# Fitting a minibinder to a MerR-type HTH protein

An exposed strand edge beside a hydrophobic patch poses a double problem: a binder must align backbone hydrogen bonds while burying nonpolar side chains, without stranding the polar groups around them. Here that site belonged to an HTH merR-type domain-containing protein from Alphaproteobacteria.

Target sequence, possibly one domain of the protein: MQVVGSADARAIAGLSHNRLREWTGRRGLVEPDIPASGKGTQARFSWRTLLMLRLAKSLQDDLGVELFAHKQNLRSIQKALQGETVRALWDKAAVLSLTHGASLVQETDLMALSQHATIVIALQPHLREIVTDLGAAEPTMQLPLFPVSSIR

Starting 76-residue minibinder: MKPSREEAIEAIRELAKEFNDEGGRKAYIIAKKPEIEKLSDKTLRELLRIVLNAIREAGLGTSSAYRIGEEYLRSR

Predicted starting complex, target first:
């Protein structure tokens, strides 16, 4: 199980110290894989949780979404990511309906969506950057050039 | 005068299309007219804020649709 600490999580997700603390704190938007606790422990983040942080950043910074108003939707996406692999998610998108919740959807099914105003974020660009950045953070790891399916 | 709700709906559709056409493949906004017409005014205004911000962050936003959208948000 590969997890990273706060400094790497911030670099990979493009977040400030304050933003990461706010979003992953006790009542935050995204639950860390290993929460910080007393006696000098630090929060740790898997690639799935890094994906959640990147999705949240895109929603807020690129699209102006008020994230705390959609906390349930973000938690639903995070729950849907559990047990998924990078390869299984490669051709999916996160879908956030302003009225009907959030889910993960095959990209080939998006044109058939006939409901509601919906924000769509393709996962592949984020997954590619996460995999690249995790490989760069551990340069002695043996990494395939493309695609990387060994990160869990 | 102030934009109508119908003018705001059309502005949302034009802005979403502009964003989707320019914004590449990372994110896009599906905004079909029959579904937008069903939204509460609160949700319509949230969608409008989202499309206006997306257009601004993409470096777009000189069209009449953008100005109509801004005017609608200022009106109550």

Every structure and binding outcome here came from computation, not experiment. Each round tested a mutation on the working design, meaning the best one so far. Residues belong to the binder unless marked as the target's.

## The strand pairing

Round 1, I30F in strand 1, gave a large predicted loss. I30 had made a backbone hydrogen bond with target T118 and rested its side chain on target V120. The variant could not be placed reliably, so it is only an inference that the ring was too bulky for the pairing.

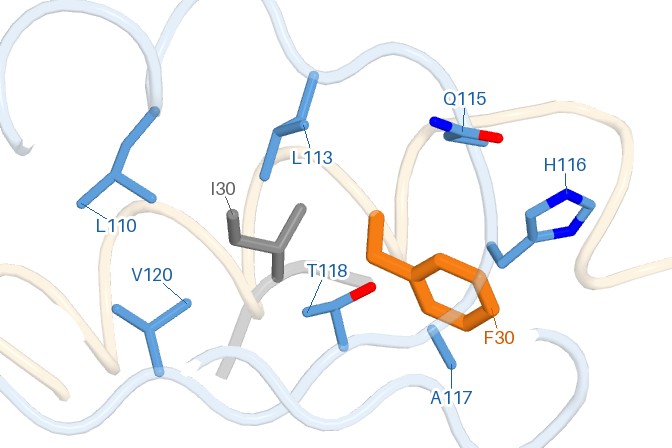
I30F overlaid on the earlier pose near target T118 and V120, with the old side chain gray, the new one orange and target residues blue. In every panel, a dashed line is a polar contact in that particular model; some don't hold up in repeat predictions, and the text doesn't count them.

I30V in round 2 left computed binding about level. Valine kept the bond to target T118 and touched target S114 instead of V120. A smaller β-branched residue seemed acceptable, but I30 stayed.

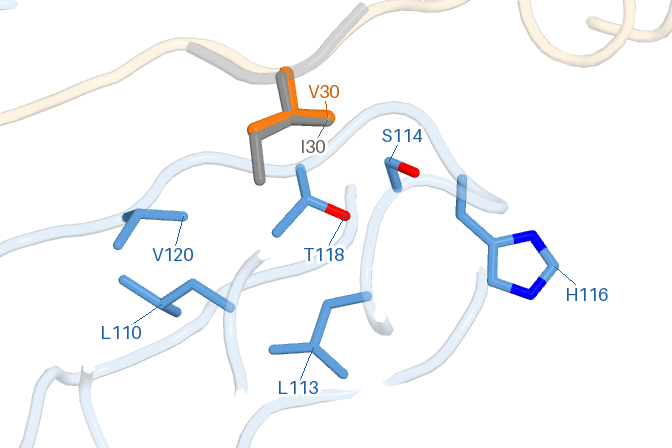
I30V beside target S114, T118 and V120.

## The face of helix 3

With L47V in round 3, computed binding went down sharply. Leucine had lain against target L98 and A117, and valine yielded no dependable pose. The shorter side chain may have failed to reach that surface.

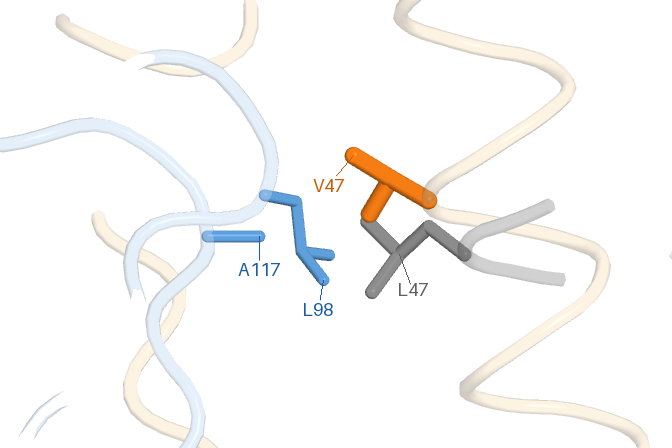
L47V with target L98 and A117.

Round 4's A54Y was predicted to impair binding severely. Alanine had only grazed target D62 and L63. The tyrosine variant's placement was uncertain, but there may have been too little room for a ring.

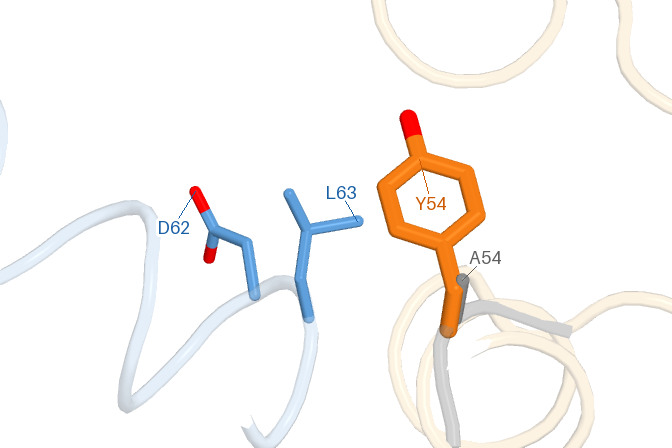
A54Y superimposed on the earlier pose, next to target D62 and L63.

In round 5, the predicted effect of E46N was strongly negative. Glutamate had hydrogen-bonded to target H70, and no convincing complex emerged without it. Asparagine is shorter and neutral, so either reach or charge could have mattered. The starting sequence remained the working design.

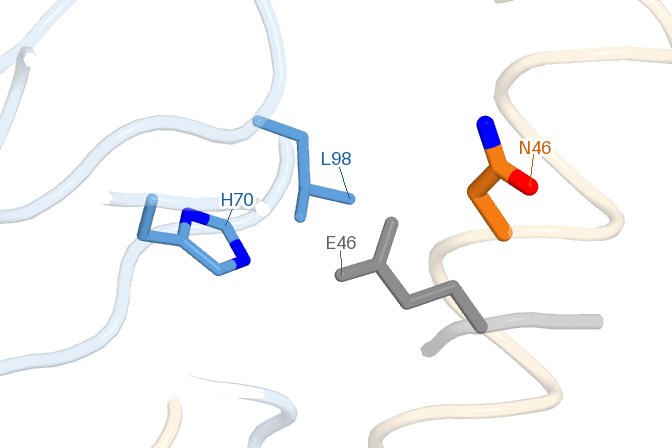
E46N near target H70 and L98.

## Strand 1 and the surrounding surface

Y28I, in round 6, brought a predicted gain and entered the working design. The backbone bond to target V120 survived, while tyrosine's packing on that residue disappeared, as did a hydrogen bond from K32 to the backbone of target L113. Those losses do not explain the gain, though isoleucine's preference for strands may have steadied the pairing.

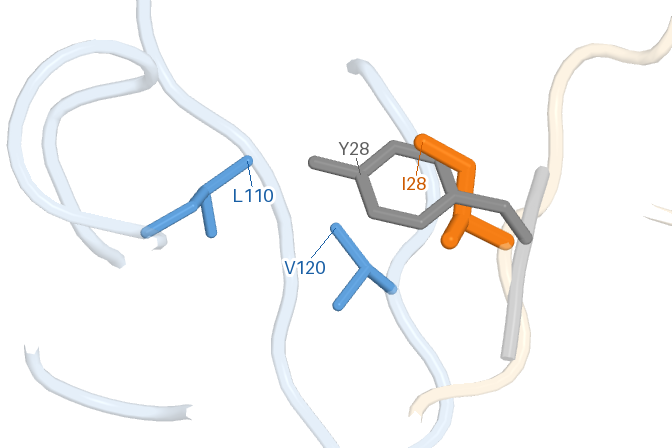
Y28I with target L110 and V120.

Round 7 tried A54H on helix 3, and the design was less likely to bind, by the model. Histidine only brushed target D62. Although I30 picked up target L113, I50 lost its hold on target L98 and I119, suggesting that the added bulk shifted the helix.

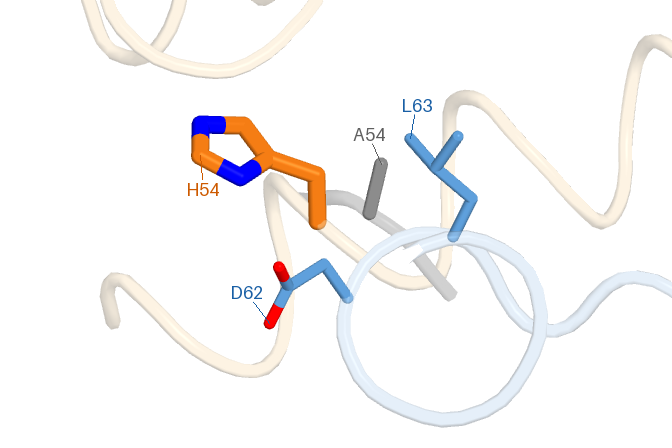
A54H alongside target D62 and L63.

K26R, in the loop before strand 1, produced a predicted loss in round 8. Lysine had been in faint contact with target V120, I121 and A122, whereas arginine came close to target R54, where like charges probably repelled. I28 gained packing against target V120, but T43 parted from target L98.

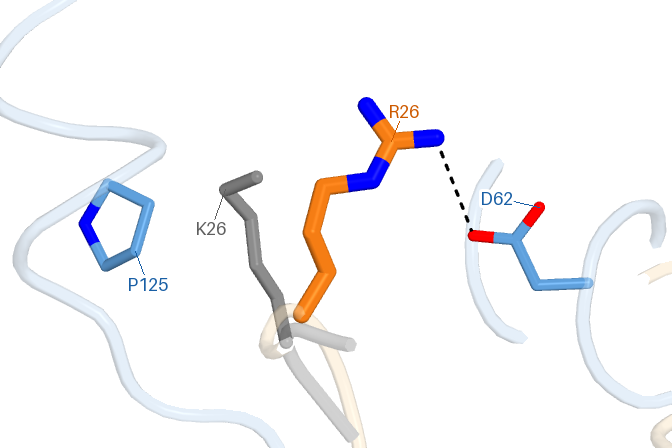
K26R with target D62 and P125.

Computed binding went down with I28N in round 9. The backbone bond to target V120 persisted, yet I50 lost contact with target L63 and L98. Asparagine favors strands less than isoleucine or tyrosine does, so a looser strand may have altered how the binder sat. The working design still carried only Y28I.

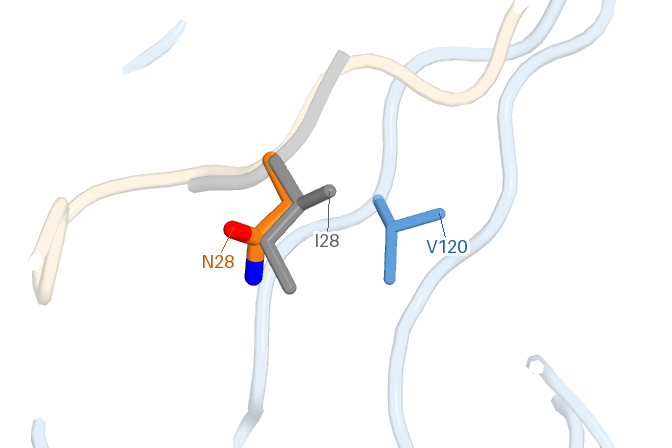
I28N next to target V120.

## Helix 2 and the loop before the strand

Round 10's E35D, in helix 2, was predicted to improve binding and was kept. Glutamate had rested against target Q115 and H116. Aspartate preserved those contacts and added hydrogen bonds to target H116 and the backbone of target A117. With the same charge on a side chain one methylene shorter, the carboxylate apparently sat at a better distance from this target loop.

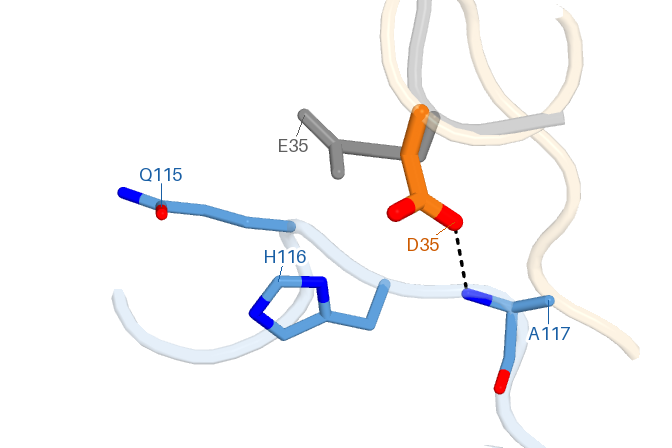
E35D among target Q115, H116 and A117.

The loop mutation A27I made essentially no predicted difference in round 11. Alanine had touched target L63, and isoleucine reached target D62 too. R25 gained a salt bridge with target D62, while K26 gained a backbone bond to target A122 and contact with target P125. However, D35 lost its new hydrogen bonds, perhaps cancelling the benefit. A27 was retained.

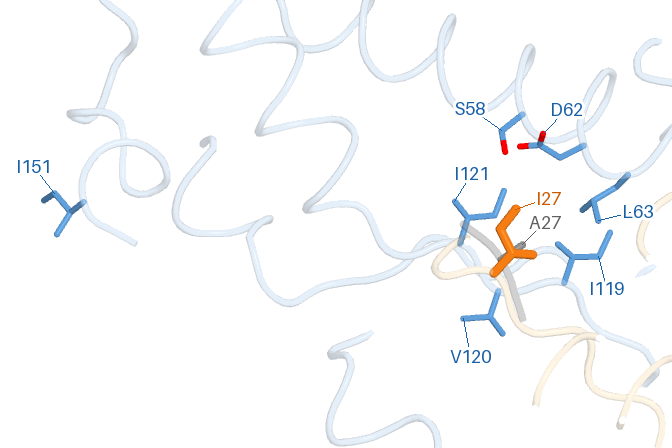
A27I with target residues including D62, L63 and I121.

## Along the edges of helix 3

Round 12 introduced T43E, and the design was far less likely to bind, by the model. Threonine had packed against target L98, but glutamate met target T99 instead, and the D35 hydrogen bonds vanished. A carboxylate is costly to strip of water and was probably a poor neighbor for that leucine.

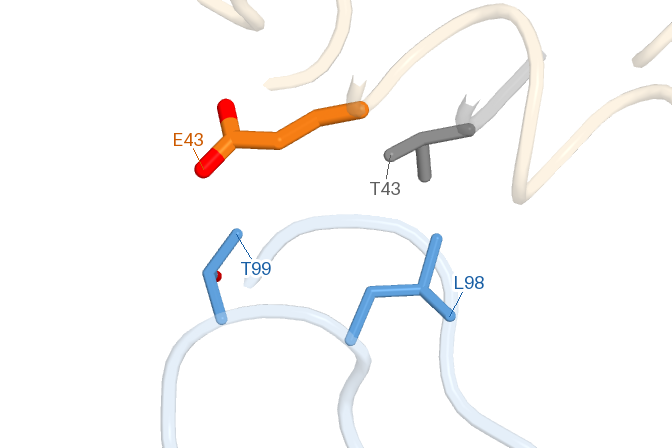
T43E beside target L98 and T99.

A large predicted loss followed N53D in round 13. Both residues sat against target G64, but the variant lacked the D35 hydrogen bonds. Since the shape hardly changed, charge was the likely cause, with the acidic target residues D61 and D62 nearby.

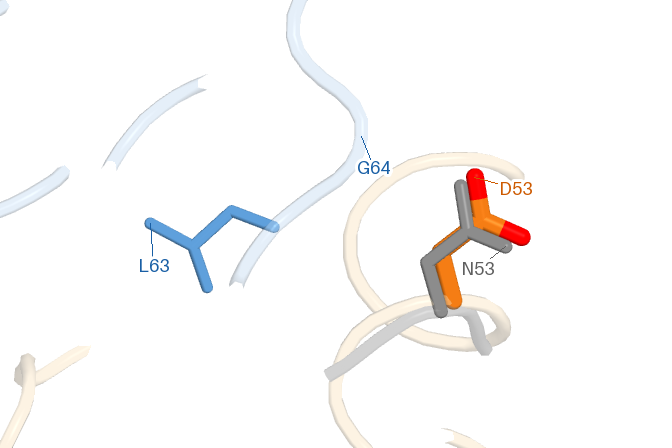
N53D near target L63 and G64.

For E57H in round 14, the predicted effect was strongly negative. Glutamate had touched target D62. Histidine kept that contact, packed against target D61 and hydrogen-bonded to its backbone, and K32 regained its bond to target L113. D35 again lost its hydrogen bonds, which may have outweighed these additions, although A27I had absorbed the same loss, so the contacts explain the drop only partly. The working design stayed at Y28I plus E35D.

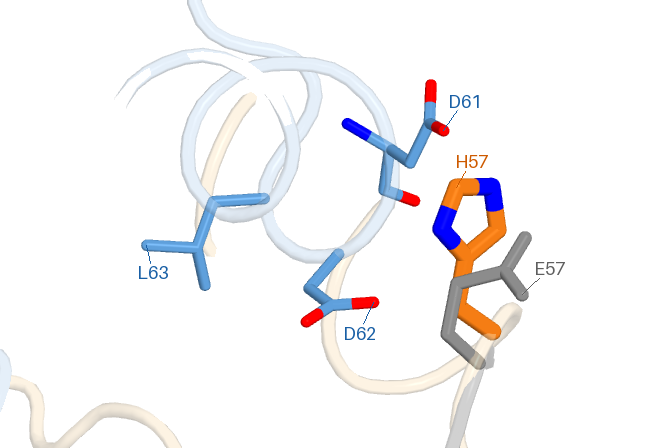
E57H with target D61, D62 and L63.

Computed binding went up with N53H in round 15, and the mutation was carried forward. Where asparagine had met only target G64, histidine also lay against target L63 and hydrogen-bonded to the backbone of target D61. I29 gained contact with target L63 as well. The imidazole ring plausibly suited this spot by offering a flat surface and a hydrogen-bond donor without aspartate's negative charge.

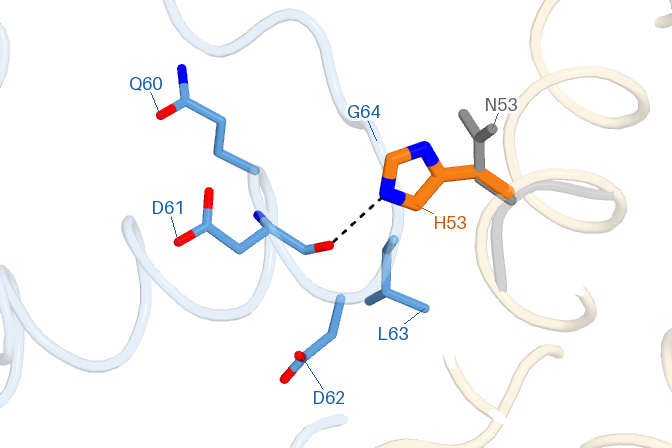
N53H beside target D61, L63 and G64.

Round 16 tested A54I, which was predicted to impair binding greatly. Isoleucine turned alanine's glancing contact with target L63 into real packing, but I29 lost target L63, I30 lost its packing against target T118, and D35 lost its bond to target H116. As with tyrosine and histidine, a larger residue here seemed to disturb the wider fit, and alanine stayed.

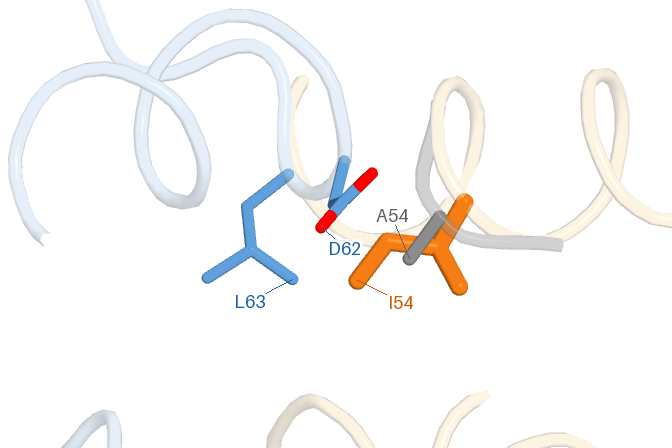
A54I next to target D62 and L63.

## The interface as a whole

The best design overall came from round 15 and combined Y28I, E35D and N53H. It showed a large predicted gain over the start, with a confidently modelled interface.

Final sequence: MKPSREEAIEAIRELAKEFNDEGGRKAIIIAKKPDIEKLSDKTLRELLRIVLHAIREAGLGTSSAYRIGEEYLRSR

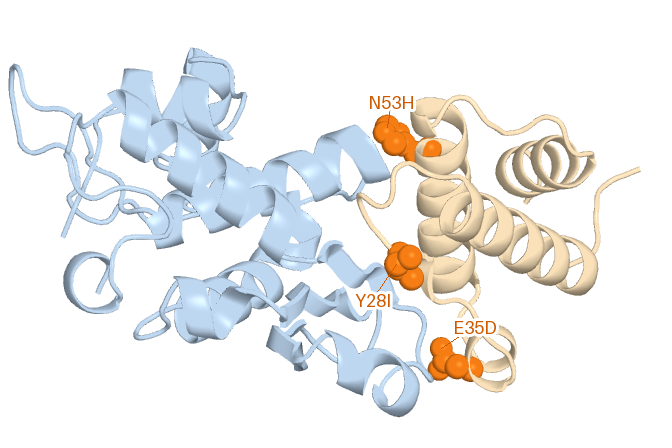
The final complex, with the target pale blue, the binder pale orange and the side chains changed by Y28I, E35D and N53H as orange spheres.

The predictions favored a strand whose positions 28 and 30 paired with the backbone of target V120 and T118. β-branched side chains suited it: isoleucine at 28, and isoleucine or valine at 30. Beside the strand, F19, A27, I29 and I50 covered target L63, while T43, L47 and I50 covered target L98. I50 also reached target V65 and I119, although it, F19 and I29 were never mutated.

Around that hydrophobic center, the model preferred polar groups of particular length and charge: aspartate at 35 for target H116 and A117, glutamate at 46 for target H70, and histidine at 53 for the backbone of target D61.

The predictions argued against enlarging A54, shortening L47, placing an acid at 43 or 53, or using phenylalanine at 30, asparagine at 28 or 46, arginine at 26 or histidine at 57. They favored new contacts that left the rest of the interface in place, especially the D35 hydrogen bonds and the packing around I50.